Biochemist: The target is a type II toxin-antitoxin system RelE/ParE family toxin from Gammaproteobacteria: MNKRRIVFSPRASERLAQIATFLSEQGLSNAFIINYLQQFERWLNQVLIEFPDSGIPMPEFGAEIRKVCYKKYSFVYRVTASQIEILTVYRENLP

The starting design is an antibody Fv: VH: EVQLVESGGGLVKPGGSLKLSCAVSGFTFSDYWMSWIRQTPENRLEWVASISRDGDRIYYPDSVKGRFTISRDNAKNTLFLQMSSLGSEDTAMYYCARNRNSNVFLPLHSPFDYWGPGTSVTVSS VL: DVQMTQSTSSLSASLGDRVTISCRASQDVTIFLNWYQQKPGGTVKLLIYYADFLQSGVPSRFSGRGSGTDFSLTITNLEREDIATYFCQQSKRFPYTFGGGTKLEIK

Co-folded model of the target and the binder:
Amino acid sequence: MNKRRIVFSPRASERLAQIATFLSEQGLSNAFIINYLQQFERWLNQVLIEFPDSGIPMPEFGAEIRKVCYKKYSFVYRVTASQIEILTVYRENLP
Amino acid sequence: EVQLVESGGGLVKPGGSLKLSCAVSGFTFSDYWMSWIRQTPENRLEWVASISRDGDRIYYPDSVKGRFTISRDNAKNTLFLQMSSLGSEDTAMYYCARNRNSNVFLPLHSPFDYWGPGTSVTVSS
Amino acid sequence: DVQMTQSTSSLSASLGDRVTISCRASQDVTIFLNWYQQKPGGTVKLLIYYADFLQSGVPSRFSGRGSGTDFSLTITNLEREDIATYFCQQSKRFPYTFGGGTKLEIK
């Protein structure tokens, strides 16, 4: 059994670090911020490893590109034979 | 017990080549990103290379890019650093290090949680 | 590149003291700042990661704080085994970079 692994592209990692900056500016503790971001990885593993095609197609980025949403953040990803690559992360928040 | 043991260091002439090895034990090697870090004679620490769990992502600073190649053999629990075009600036103690990432959502931001004792590389004419 | 500065290269203190070692980043590294201990003749050991998380097996008298560009490592109740050089390191951006180190000695 060859389950795929979640990997974060350099851009996605930078976006998560920017989210950490934003949360820090809101006065949230480092412990909260790390736990909050770790929930994204846990959720992505739970959903995308078992159901890699469950995301919404994103044709403007390419035929194989999909999006899932969690905690008001969108995760744009693509699926390869061995990996699910998170390409970027952005906020769905509507004030 | 996590163990990282470097080998392959030695004296090499400028322009020469050397291949370092790191034998690992006490953890599932294929679950971890790995890195090489060096310490100059002036005691400055410099990151040299990082490699993903299955070797599909590899990163270097500009100072070694094109001259150094990090690789791994997960079946043999061994990390490698092939060095070429060596100069005096490459003289250092070379450490094998494990990236902390078993619960890390950001593999490109992980600290180095275990380091080996290092292997010495001296580039001298 | 992010330049990491430890303005104090050497620090002398007495047993039982509280000491604070500073580290400044030339650019915002958010929480991605780590601290390492290198004892004389010894290997490098991770102490603190992501600014203030204590690595397993590290005594609670060690603590970290900071975010953004200004960080510090604090050692309370200084013990003889704490004689070492302490390095900060940012892991936000490539290339990963280290501070120049702060050598701690006991009077």

How does it sit on the toxin?

Structural biologist: The prediction cannot place it reliably. All structures and outcomes here are computed, and none is confirmed by experiment. Numbering runs sequentially along each chain; H: and L: mark the antibody's heavy and light chains, and unprefixed residues are the toxin's.

Biochemist: What does L:Asp52→Tyr do in CDR-L2?

Structural biologist: The modelled interface deteriorates. A small acid becomes a large aromatic, but neither version has a dependable pose to explain why. The start remains our working design, the best so far.

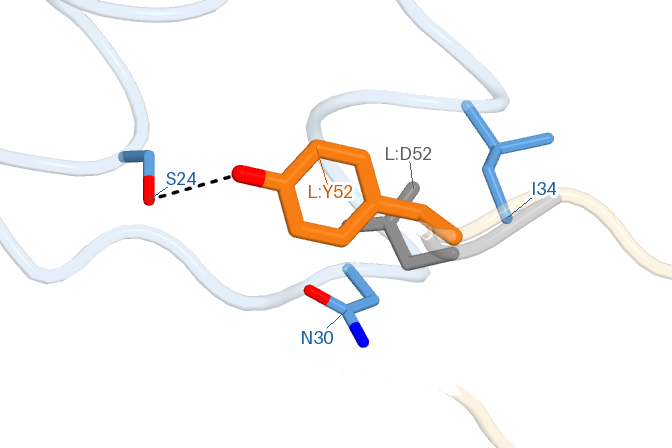
L:Asp52→Tyr near Ser24, Asn30 and Ile34, with the old binder overlaid on the new pose, the old side chain gray, the new orange and target residues blue. Here and below, any dashes link polar atoms that lie close in one sampled model; only those that persist from model to model count as bonds in the text.

Biochemist: And H:Asp56→Glu, in CDR-H2?

Structural biologist: The modelled interface is essentially unchanged. The longer acid finds no lasting partner on the toxin, so aspartate stays.

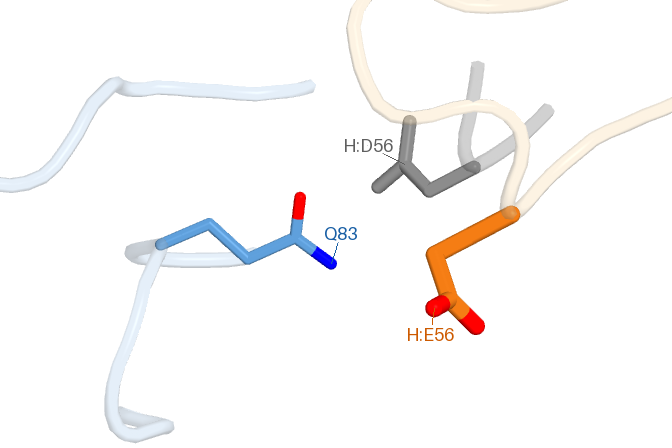
H:Asp56→Glu, shown with Gln83.

Biochemist: What about L:Ile31→Phe, in CDR-L1?

Structural biologist: The modelled interface improves greatly. Where the pose was uncertain with isoleucine, the ring now lies against Ala20, Ser24, Asn30, Ile33 and Ile34. Its broad face probably anchors the antibody on this partly hydrophobic helical surface. This variant becomes the working design.

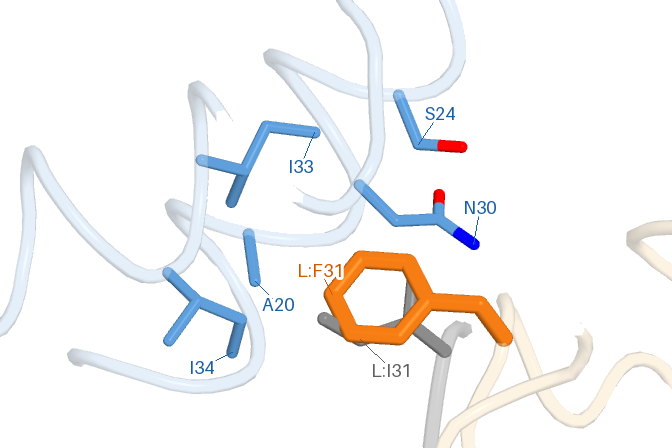
L:Ile31→Phe among Ala20, Ser24, Asn30, Ile33 and Ile34.

Biochemist: How does H:Val104→Pro fare in CDR-H3?

Structural biologist: It leaves the modelled interface about level. Valine grazes Glu41 and proline rests against it more fully, without evident benefit. Valine stays.

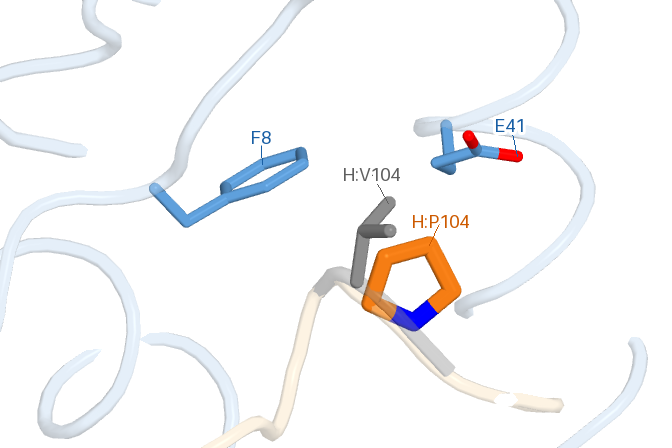
H:Val104→Pro beside Phe8 and Glu41.

Biochemist: And L:Thr30→Ser, in CDR-L1?

Structural biologist: The modelled interface holds steady. Both residues touch Thr21 and hydrogen-bond to it, suggesting that threonine's methyl group adds little in this design. The substitution is not kept.

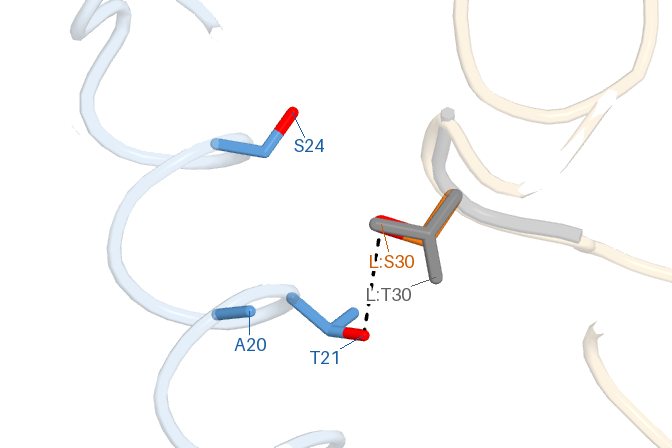
L:Thr30→Ser with Ala20, Thr21 and Ser24.

Biochemist: What happens with H:Phe105→Trp, in CDR-H3?

Structural biologist: The modelled interface deteriorates. Phenylalanine nestles among Phe8, Leu16, Leu37, Gln38 and Glu41, with a backbone hydrogen bond to Ser13. Tryptophan reaches only Ile34 and Gln38, and nearby loop residues lose Ala17. The larger ring seems not to fit the same hollow, so phenylalanine stays.

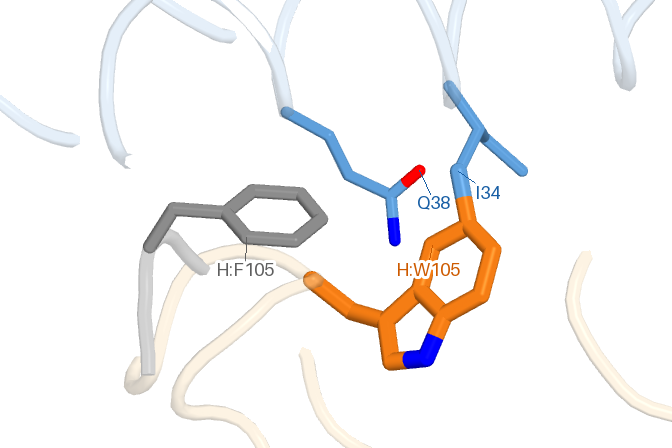
H:Phe105→Trp near Ile34 and Gln38, with the old binder overlaid on the new pose.

Biochemist: And H:Asn103→Tyr, in the same loop?

Structural biologist: This improves the modelled interface. Asparagine has no persistent contact, whereas tyrosine leans on Ile34 and Gln38, and H:Pro107 now meets Ser13. The ring plausibly covers helical surface beyond asparagine's reach. It joins the working design.

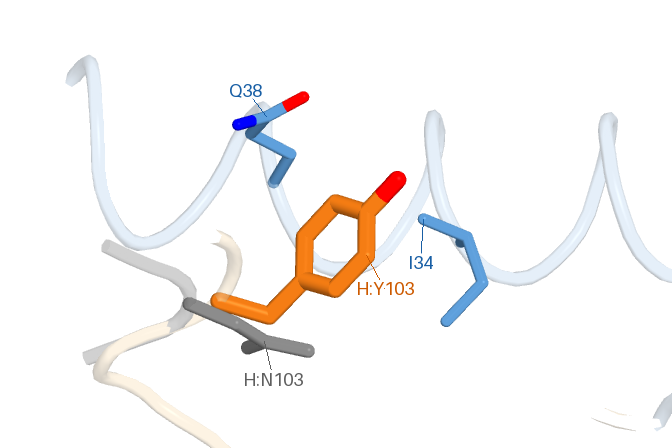
H:Asn103→Tyr beside Ile34 and Gln38.

Biochemist: What does H:Leu106→Phe do?

Structural biologist: The modelled interface comes out much the same. The ring keeps leucine's contacts with Leu16 and Ala17 and adds Ile34 and Leu37. However, other residues lose contacts with Ser13, Ala17 and Thr21, perhaps cancelling the gain. Leucine stays.

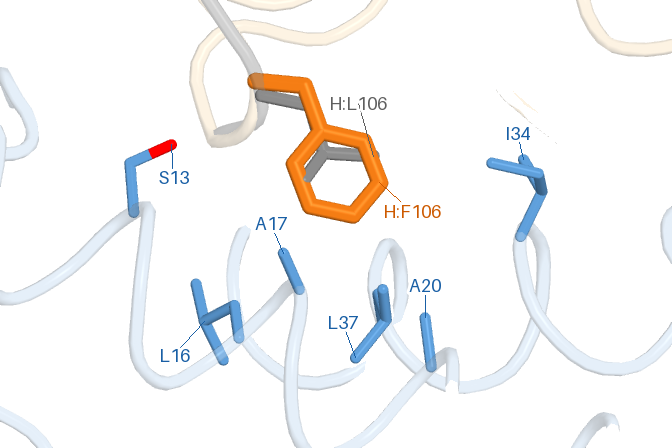
H:Leu106→Phe among Leu16, Ala17, Ile34 and Leu37.

Biochemist: What about H:Arg53→Glu, H:His109→Thr and L:Lys92→Arg together?

Structural biologist: The modelled interface improves, and all three are carried forward. In CDR-H2, H:Arg53 sits against the similarly charged Arg5; glutamate removes that pairing without making a stable contact itself. In CDR-H3, threonine gives up histidine's contact with Ala17. In CDR-L3, lysine's hydrogen bond to Thr21 gives way to an arginine salt bridge with Glu14. Better charge matching is a plausible reason, although L:Asp28 now approaches the acidic Glu25, and no single substitution can be credited.

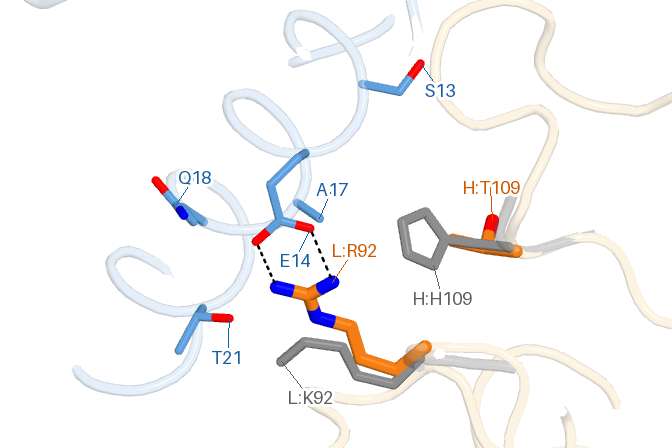
L:Lys92→Arg and H:His109→Thr with Glu14, Ala17 and Thr21.

Biochemist: How does L:Thr30→Gln fare?

Structural biologist: The modelled interface deteriorates sharply, so threonine stays. Glutamine still touches and hydrogen-bonds to Thr21, but loses the Ala20 contact that threonine now makes. Given that serine is tolerated earlier, the site may prefer a short side chain, though the contacts hardly explain so large a drop.

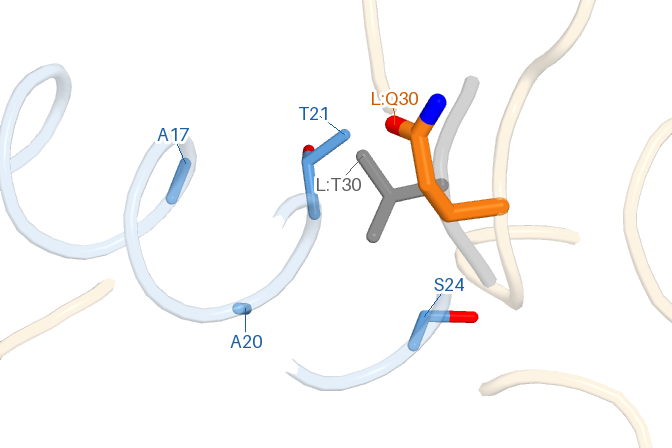
L:Thr30→Gln with Ala17, Ala20, Thr21 and Ser24.

Biochemist: And H:Val104→Arg, H:Phe105→Leu and H:Leu106→Phe in one variant?

Structural biologist: The modelled interface deteriorates greatly, and none is kept. Arginine retains the Glu41 contact but brings positive charge near Arg5. H:Leu105 keeps phenylalanine's partners, and H:Phe106 adds Leu37. Repulsion or a looser fit could contribute, but this variant cannot separate them.

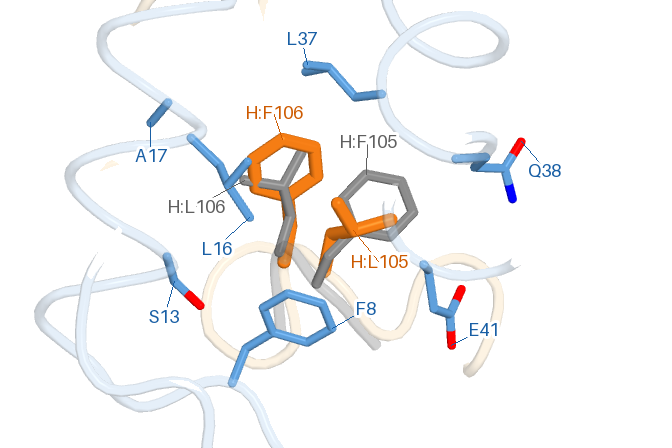
H:Phe105→Leu and H:Leu106→Phe among Phe8, Leu16, Ala17 and Leu37.

Biochemist: What does H:Phe105→Pro do?

Structural biologist: With proline, the modelled interface deteriorates. It keeps Phe8 and Glu41 but loses Leu16, Leu37, Gln38 and the backbone bond to Ser13. Proline is compact and has no backbone NH, so it probably cannot replace either the ring's bulk or that bond. The working design stands.

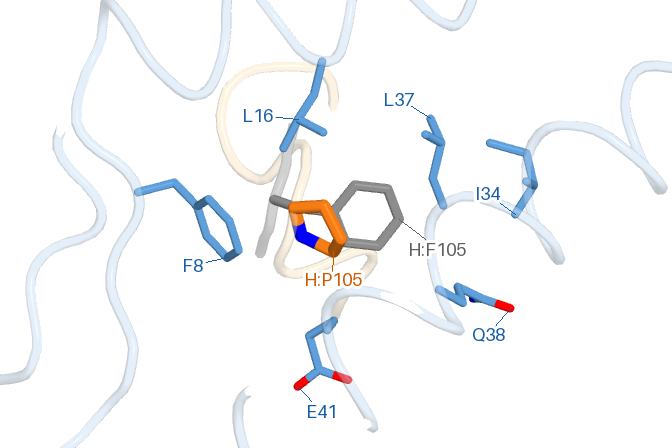
H:Phe105→Pro with Phe8, Leu16, Leu37, Gln38 and Glu41.

Biochemist: And H:Val104→Pro on the current working design?

Structural biologist: There is little change in the modelled interface. Either residue rests against Glu41, while H:Tyr103 loses Gln38 at no apparent cost. Valine remains.

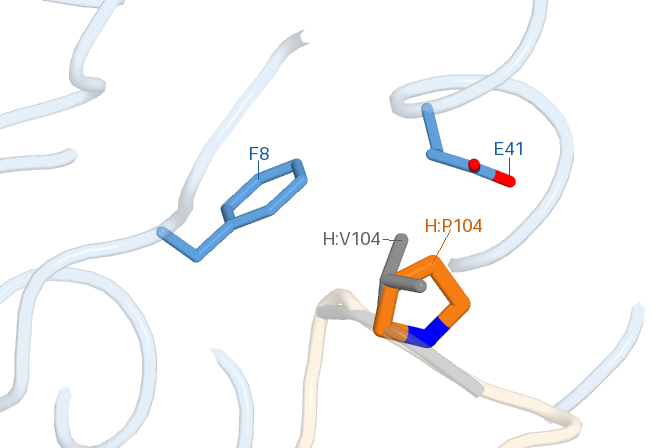
H:Val104→Pro near Phe8 and Glu41.

Biochemist: What about H:Phe105→Asn with L:Asp28→Met and L:Asp52→His?

Structural biologist: The modelled interface deteriorates severely. Asparagine only brushes Gln38 and Glu41, leaving phenylalanine's hydrophobic partners behind. Methionine, in CDR-L1, removes the negative charge near Glu25 but merely skims that residue and Thr21. Histidine still touches Asn30, without aspartate's hydrogen bond. Lost hydrophobic packing is a likely contributor, though the effects are entangled. All three are dropped.

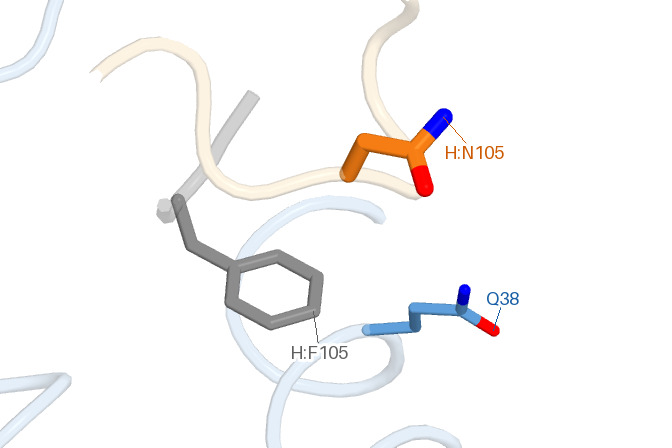
H:Phe105→Asn near Gln38, with the old binder overlaid on the new pose.

Biochemist: How does H:Arg57→Tyr fare in CDR-H2?

Structural biologist: The modelled interface stays about even. Both residues lie against Pro10, and tyrosine trades arginine's hydrogen bond to the Phe8 backbone for one to Glu85. Some packing appears elsewhere, while H:Phe105 loses its bond to Ser13. The exchanges seem to balance, and arginine stays.

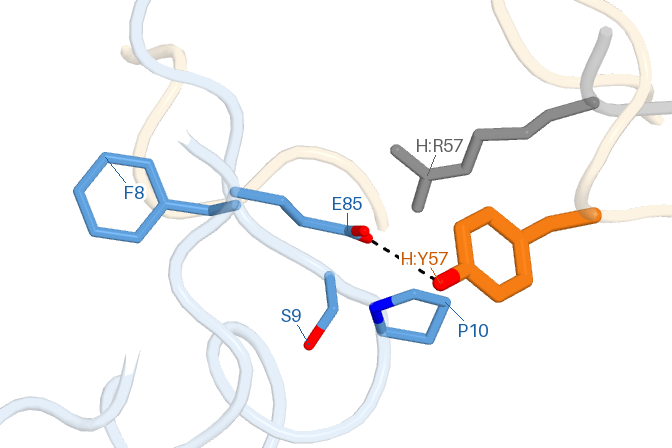
H:Arg57→Tyr with Phe8, Ser9, Pro10 and Glu85.

Biochemist: And H:Phe105→Leu alone?

Structural biologist: The modelled interface deteriorates. Leucine loses Gln38 but keeps Phe8, Leu16, Leu37, Glu41 and the Ser13 bond. It presumably fills the hollow less completely than phenylalanine, which stays. The drop is smaller than with H:Arg104 and H:Phe106 alongside, suggesting that this pair adds to the harm there.

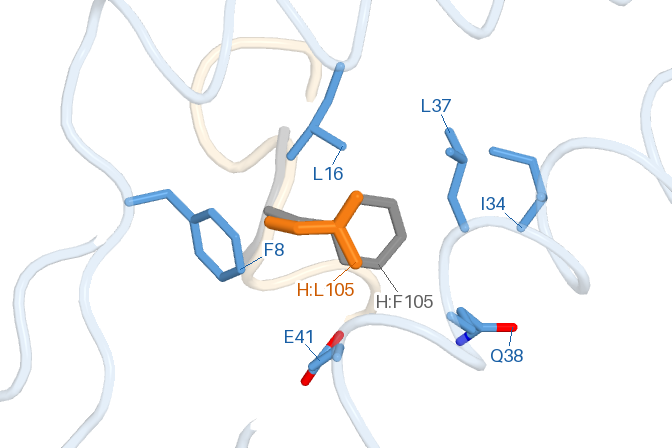
H:Phe105→Leu among Phe8, Leu16, Leu37, Gln38 and Glu41.

Biochemist: What if H:Phe105→Leu comes with H:Pro107→Val and L:Phe31→Gly?

Structural biologist: Then the modelled interface deteriorates steeply, and the variant is set aside. Glycine only grazes Asn30, giving up the ring's hold on Ala20, Ile33 and Ile34. Valine loses proline's light touch on Ser13. Leucine loses Gln38, and its backbone bond shifts from Ser13 to Glu41, while H:Leu106 leaves Leu16 and Ala17. Removing both rings probably matters, but altered loop shape may too.

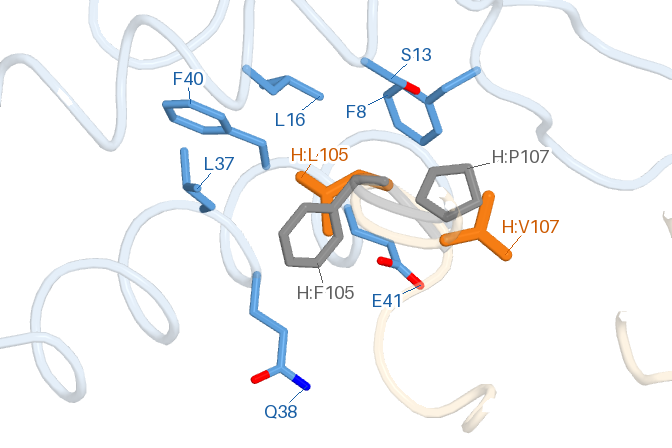
H:Phe105→Leu and H:Pro107→Val with Phe8, Ser13, Leu16, Leu37 and Glu41.

Biochemist: And L:Phe32→Val, in CDR-L1?

Structural biologist: The modelled interface deteriorates greatly, so phenylalanine stays. Its ring only skims Ala17 and Ala20, and valine makes no lasting contact, so direct interactions explain little. Because H:Arg57 also loses Pro10 and H:Leu106 loses Leu16, the ring may help position the binding loops.

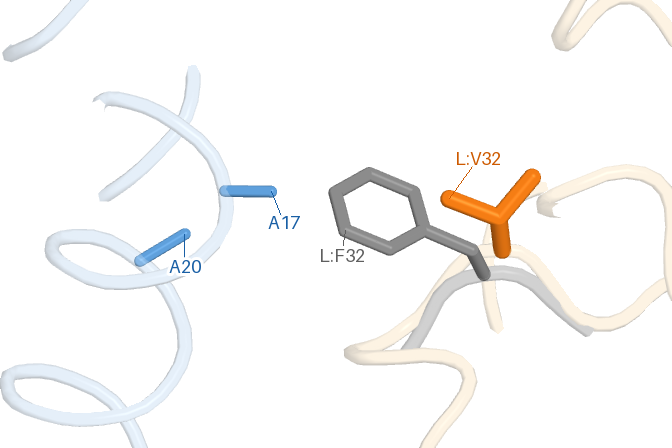
L:Phe32→Val beside Ala17 and Ala20.

Biochemist: Which design ranks best overall?

Structural biologist: The one with this sequence: VH: EVQLVESGGGLVKPGGSLKLSCAVSGFTFSDYWMSWIRQTPENRLEWVASISEDGDRIYYPDSVKGRFTISRDNAKNTLFLQMSSLGSEDTAMYYCARNRNSYVFLPLTSPFDYWGPGTSVTVSS VL: DVQMTQSTSSLSASLGDRVTISCRASQDVTFFLNWYQQKPGGTVKLLIYYADFLQSGVPSRFSGRGSGTDFSLTITNLEREDIATYFCQQSRRFPYTFGGGTKLEIK

It carries L:Ile31→Phe, H:Asn103→Tyr, H:Arg53→Glu, H:His109→Thr and L:Lys92→Arg. Its modelled interface improves greatly on the start and is predicted with confidence.

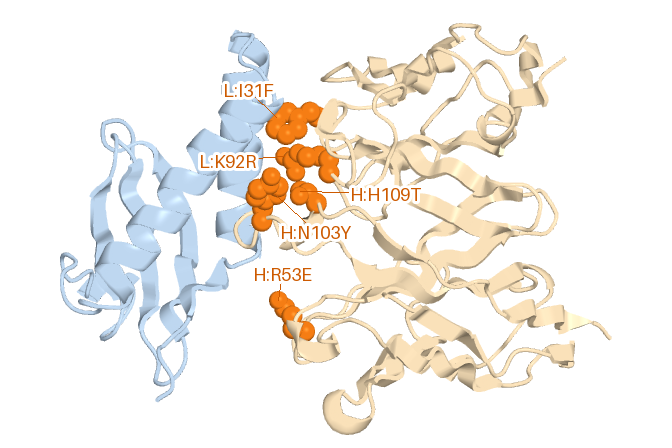
The whole final complex, with the target pale blue, the binder pale orange and side chains that differ from the start as orange spheres.

Biochemist: So what does this target want from a binder?

Structural biologist: The predictions favor aromatic rings on its helical face: L:Phe31 against Ala20, Ile33 and Ile34, H:Tyr103 over Ile34 and Gln38, and H:Phe105 among Phe8, Leu16 and Leu37. They also favor keeping L:Phe32, possibly as a support, and a short hydroxyl side chain such as L:Thr30 beside Thr21.

Around that core, the best model pairs L:Arg92 with Glu14, H:Asp54 with Arg5 and L:Asp52 with Asn30, although their separate worth is uncertain. There is some latitude for proline in place of H:Val104, phenylalanine for H:Leu106 and tyrosine for H:Arg57.

The predictions disfavor enlarging or shrinking H:Phe105, lengthening L:Thr30 to glutamine and trading the CDR-L1 rings for smaller side chains. More tentatively, they argue against placing positive charge near Arg5.